# Fitting a nanobody to an Actinoplanes response regulator

A protein surface that mixes hydrophobic and charged side chains poses a chemical problem: a binder must shield the oily groups from water without burying charges that have no partner. The site studied here, formed by helices and loops of a response regulator from Actinoplanes, was such a surface. The binder was a nanobody of 118 residues.

Target sequence: MADILVAENVLDLQDVLRRLFQRARHEVRVTGNGTDTLEQALEQAPDLLVMNPALPEIDGLEVCRRLRADLRTRDVPILILSVHQYPAEKDAARQAGADEYLGKPFHPAELLSRARVLLARNTG

Starting nanobody: EVQLVESGGGLVQAGGSLRLSCAASGSTFNSLVMRWYRQAPGKQRELVASINIFGETNYVDSVKGRFTISRDNAENTLYLQMNSLKPEDTAVYYCWDLPLSLSTDDYWGQGTQVTVSS

All structures were predicted, and each effect came from comparing computed interfaces rather than from measurement. Residues are numbered sequentially along each chain, not by an antibody scheme. Every step mutated the template, meaning the best nanobody so far. The first template was the starting design, which could not be placed on the target with confidence.

## The three binding loops

In step 1, the N52F, L100R and L102R variant was predicted to be a weaker binder than the template and was dropped. It put an aromatic ring in CDR2 and replaced two CDR3 leucines with positive charges. Neither design had a reliable pose, so contacts could not explain the difference.

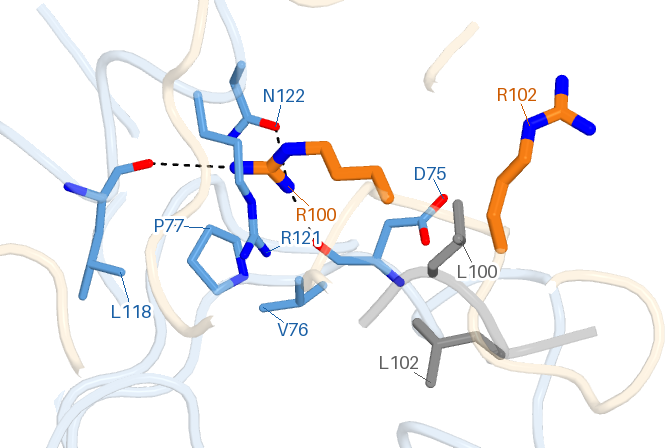
L100R and L102R near target Asp75, Val76, Pro77, Leu118, Arg121 and Asn122, with the old binder laid onto the new pose, old side chains in gray, new ones in orange and target residues in blue. Dashes in these pictures mark polar contacts in a single prediction; some don't hold up in repeat predictions, and the text doesn't count them.

In step 2, E56Y with L100F made the nanobody a looser binder in the prediction. These aromatic replacements in CDR2 and CDR3 left its placement uncertain, again with no contacts to interpret. The starting design remained the template.

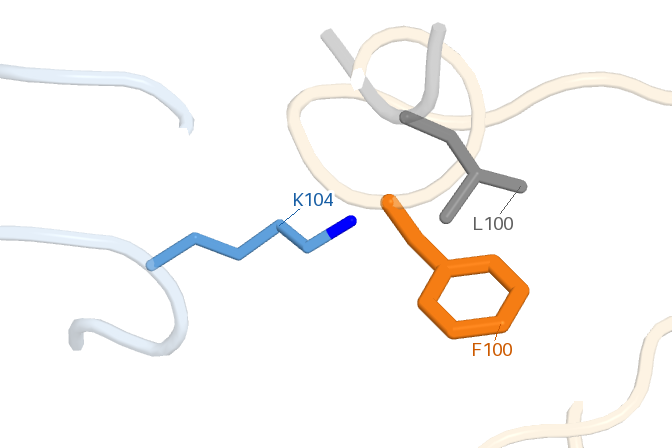
L100F near target Lys104, with the old binder laid onto the new pose.

In step 3, L32Y, I53M and E56D rendered the nanobody more potent in predicted binding, and all three were kept. A credible pose now emerged. In CDR1, Tyr32 lay against target Leu13, Val16, Phe106 and Pro108 and hydrogen-bonded to the Phe106 backbone. In CDR2, Met53 covered target Leu20 and Pro108, while Asp56 formed a salt bridge with target Arg19. Hydrophobic packing combined with polar anchors plausibly fixed the orientation, though no single mutation could be credited.

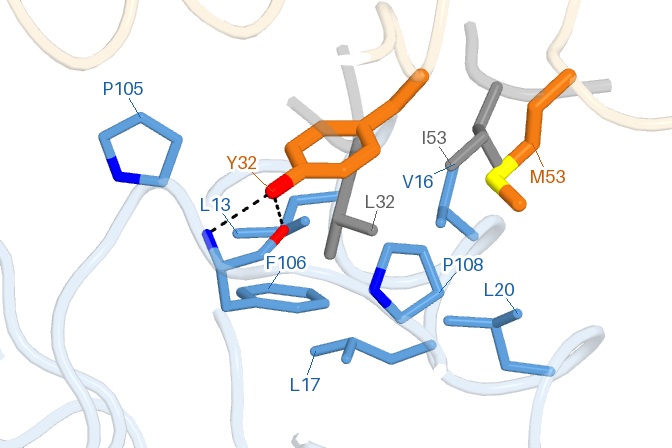
L32Y and I53M among target Leu13, Val16, Leu17, Leu20, Pro105, Phe106 and Pro108.

## CDR1 between target helix and loop

In step 4, the V33I variant was computed to be a stronger binder and became the template. Binder Val33 had only grazed target Asp12 and Val16, whereas isoleucine rested against both. Its extra carbon probably filled a small gap beside the helix while preserving the branched shape.

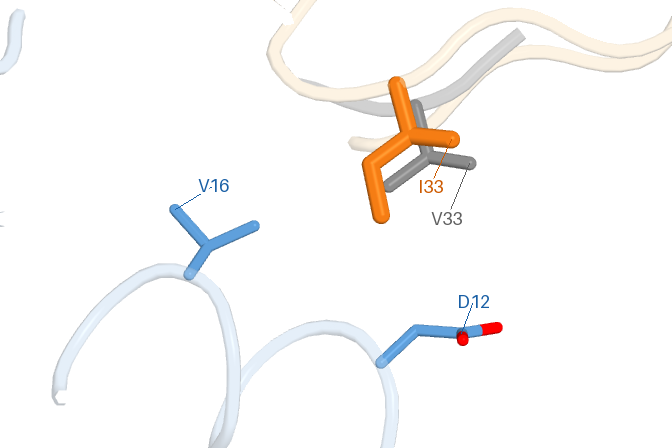
V33I beside target Asp12 and Val16.

In step 5, Y32V was predicted to make the nanobody a far looser binder and was discarded. Binder Tyr32 had linked target Leu13 and Val16 on one side with Phe106 and Pro108 on the other, and with valine no dependable pose remained. Valine was presumably too short to span that space, and it has no side-chain group for hydrogen bonding.

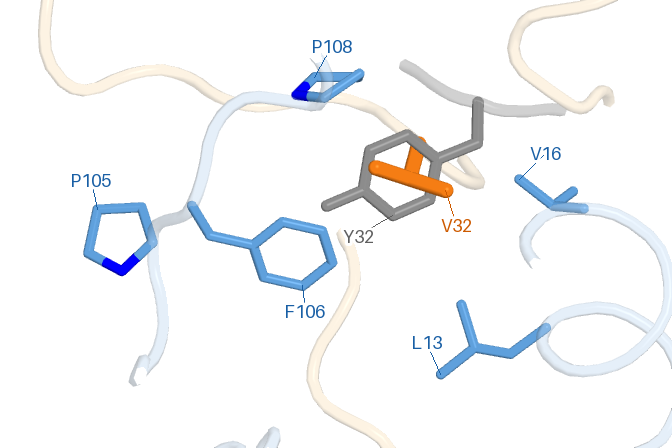
Y32V with target Leu13, Val16, Pro105, Phe106 and Pro108.

In step 6, N30V and S31Y rendered the nanobody more potent in modelled binding, and both were carried forward. Neither original residue had held a consistent contact. Binder Val30 now met target Pro105, a suitably nonpolar partner, while Tyr31 still had no regular contact.

Elsewhere, binder Phe54, Leu100 and Leu102 gained packing against target Val16, Pro105 and Val83, respectively. Binder Tyr32 lost target Leu13, and binder Pro99 lost target Pro105. The benefit could have come from either mutation, directly or through this rearrangement.

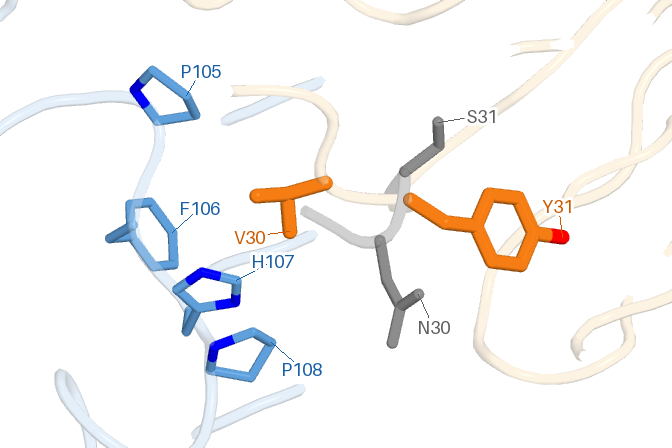
N30V and S31Y near target Pro105, Phe106, His107 and Pro108.

## The CDR3 side

In step 7, the T104S variant was about the same as the template in predicted binding and was not adopted. Neither threonine nor serine at this binder position engaged the target persistently, which fitted the neutral result. Binder Leu102 lost its contact with target Val83 at no evident cost.

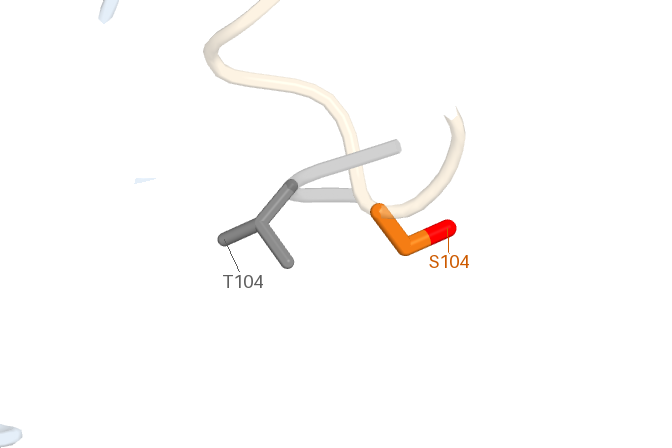
T104S, with no target residue close enough to draw.

In step 8, L100F made the nanobody a much looser binder in the computation, so leucine stayed. Binder Leu100 had rested on target Leu13 and Pro105, but phenylalanine found no stable partner. Binder Tyr32 regained target Leu13, while binder Phe54 lost target Val16. These changes in other loops suggested that the bulky ring disturbed the wider fit.

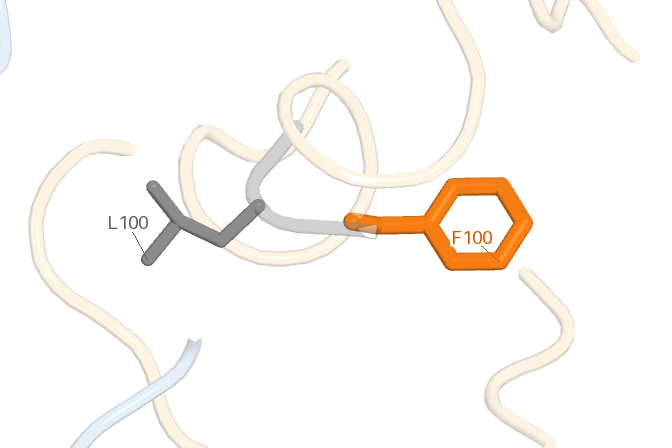
L100F, with the old binder laid onto the new pose and no target residue near enough to draw.

In step 9, L98S, L100Y and L102P rendered the nanobody far less potent in predicted binding and were rejected. In the template, binder Leu98 had covered target Asp12 and Leu13, binder Leu100 had met target Leu13 and Pro105, and binder Leu102 had reached target Val83. The variant could not be positioned reliably. Lost hydrophobic surface, added aromatic bulk and a loop constrained by proline were all possible causes that this step could not separate.

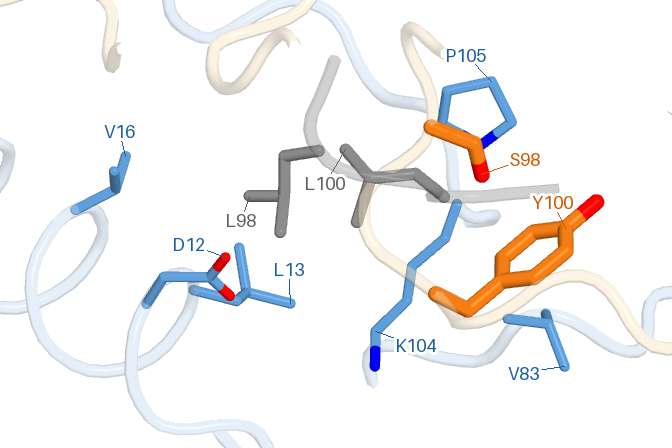
L100Y and L98S with target Asp12, Leu13, Val16, Val83, Lys104 and Pro105.

## CDR2 along the target helix

In step 10, the F54Y variant was predicted to be a far weaker binder, and phenylalanine was retained. Binder Phe54 had lain across target Val16, Arg19, Leu20 and Arg23. Tyrosine kept the arginine contacts but exchanged packing on Val16 and Leu20 for hydrogen bonds to their backbone. Binder Val30 also lost target Pro105, and binder Met53 lost target Leu20. Accommodating the hydroxyl apparently cost more in packing than the new bonds returned.

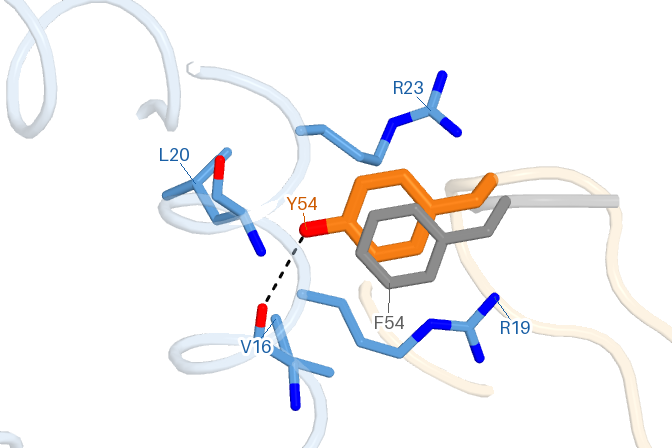
F54Y against target Val16, Arg19, Leu20 and Arg23.

## Around target Pro105

In step 11, L100I left predicted binding neither appreciably tighter nor looser, and the template was unchanged. Isoleucine did not maintain the leucine's contacts with target Leu13 and Pro105, so those contacts seemed dispensable. Their loss alone was therefore unlikely to explain step 8, where the size or shape of the ring was the more probable problem.

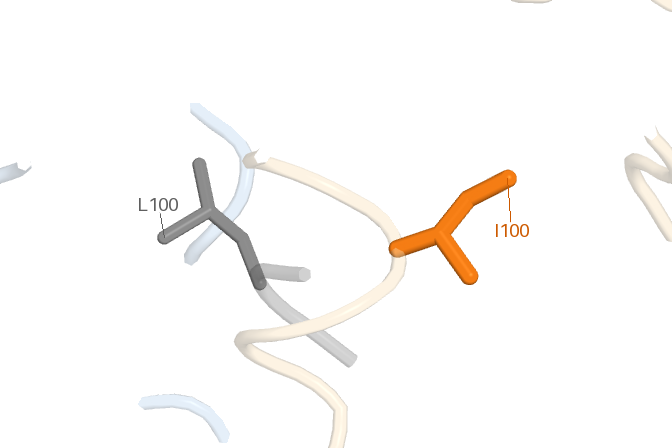
L100I, with the old binder laid onto the new pose and no target residue within drawing range.

In step 12, V30N with N52T rendered the nanobody less potent in computed binding, and neither was kept. Binder Asn30 gave up the valine's contact with target Pro105, instead hydrogen-bonding to target His107 and leaning on His107 and Pro108. Binder residue 52 only brushed target Arg19 before and after.

Binder Pro99 replaced Leu100 against target Pro105, binder Leu102 moved from target Val83 to Leu13, and binder Phe54 lost target Val16. Together with step 6, this suggested a preference for valine over asparagine at position 30, although neither step changed it alone.

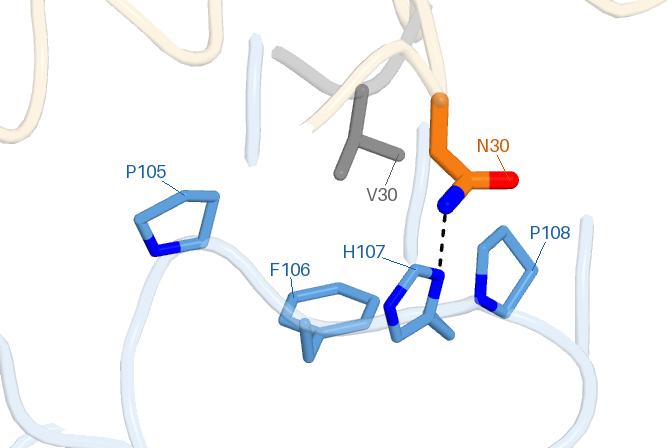
V30N beside target Pro105, Phe106, His107 and Pro108.

In step 13, the P99S variant was predicted to be a stronger binder and became the template. Binder Pro99 had lacked a lasting contact, whereas serine settled against target Pro105. Binder Val30 additionally reached target Phe106 and His107, binder Leu102 switched from target Val83 to Leu13, and binder Leu100 released target Pro105. Removing proline's backbone constraint may have let CDR3 and neighbouring CDR1 sit more comfortably.

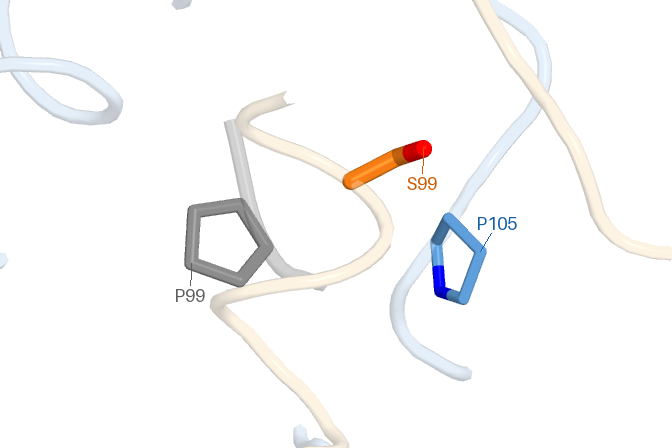
P99S beside target Pro105.

## The aromatic contacts and target Arg19

In step 14, Y32W was predicted to make the nanobody a far looser binder and was dropped. Binder Tyr32 had contacted target Val16, Pro105, Phe106 and Pro108. Tryptophan kept the hydrogen bond to the Phe106 backbone, lost Pro105 and added target Leu17, Leu20, His107 and Leu111, but the nanobody shifted.

Binder Ile33 gained target Leu13, and binder Asn52 and Met53 gained target Val16. Meanwhile, binder Val30 lost target Pro105 and Phe106, and Met53 lost target Leu20. The larger ring seemed to win its contacts by displacing its neighbours from a better arrangement.

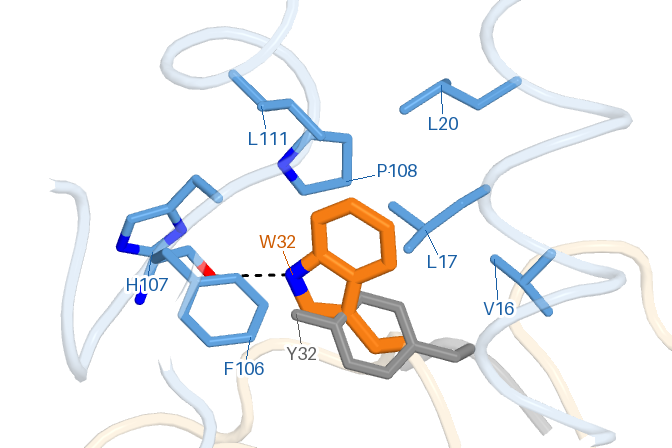
Y32W among target Val16, Leu17, Leu20, Phe106, His107, Pro108 and Leu111.

In step 15, F54S with S99I rendered the nanobody far less potent in modelled binding, and the template stood. Binder Phe54 had covered target Val16, Arg19, Leu20 and Arg23, and binder Ser99 had touched target Pro105. The variant had no trustworthy pose. Removing the ring plausibly weakened the grip on the helix, but the bulkier residue at position 99 could also have contributed.

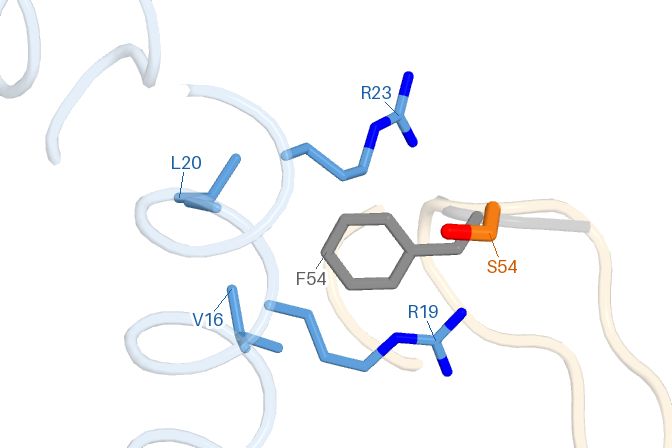
F54S near target Val16, Arg19, Leu20 and Arg23, with the variant laid onto the earlier design's pose.

In step 16, the D56Y variant was computed to be a far weaker binder and was discarded. Binder Asp56 had formed a salt bridge with target Arg19, whereas tyrosine merely lay against it. A neutral ring was apparently a poor substitute for charge pairing here.

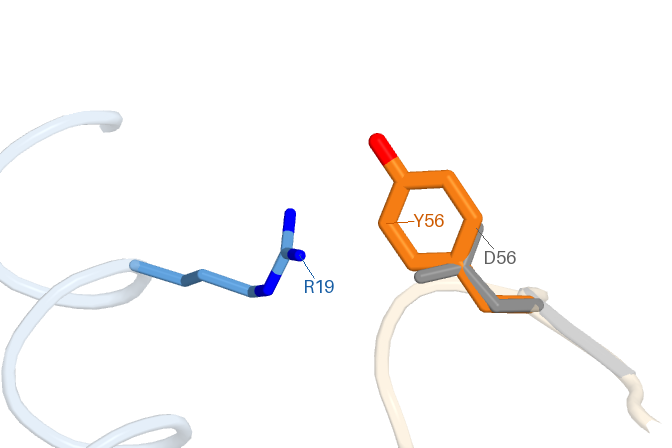
D56Y beside target Arg19.

## The whole interface

The best design was the template from step 13, predicted to bind far better than the start and modelled with a confident interface. It carried N30V, S31Y, L32Y, V33I, I53M, E56D and P99S.

Final nanobody: EVQLVESGGGLVQAGGSLRLSCAASGSTFVYYIMRWYRQAPGKQRELVASINMFGDTNYVDSVKGRFTISRDNAENTLYLQMNSLKPEDTAVYYCWDLSLSLSTDDYWGQGTQVTVSS

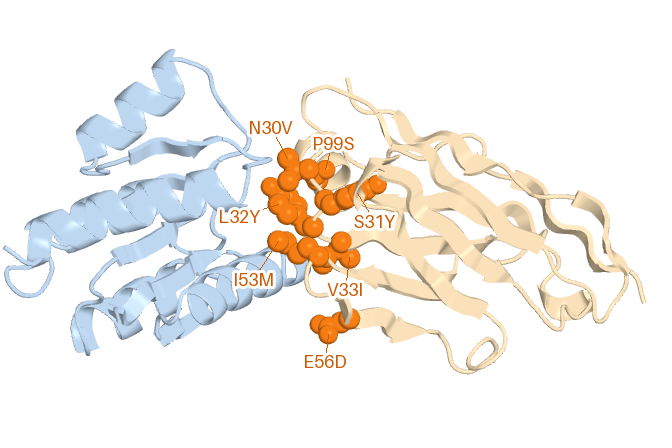
The final complex, with the target in pale blue, the binder in pale orange and side chains that differ from the start as orange spheres.

The predictions favored closely sized hydrophobic side chains over target Leu13, Val16, Leu20 and the stretch from Pro105 to Pro108. In CDR1, this meant tyrosine at position 32 with its hydrogen bond to the target backbone, isoleucine at 33 and probably valine at 30. In CDR2, it meant phenylalanine at 54, accompanied by Met53. In CDR3, Leu98 and Leu102 covered target Leu13, and serine was preferred to proline at 99. The nearby charges had partners: binder Asp56 paired with target Arg19, and binder Arg35, which was never varied, paired with target Asp12.

The predictions disfavored shrinking binder Tyr32 to valine or enlarging it to tryptophan, adding a hydroxyl to Phe54, trading the charge of Asp56 for a ring, and placing an aromatic residue at position 100. Overall, they favored preserving the shared fit of the three loops over gaining extra contacts or hydrogen bonds at any one residue.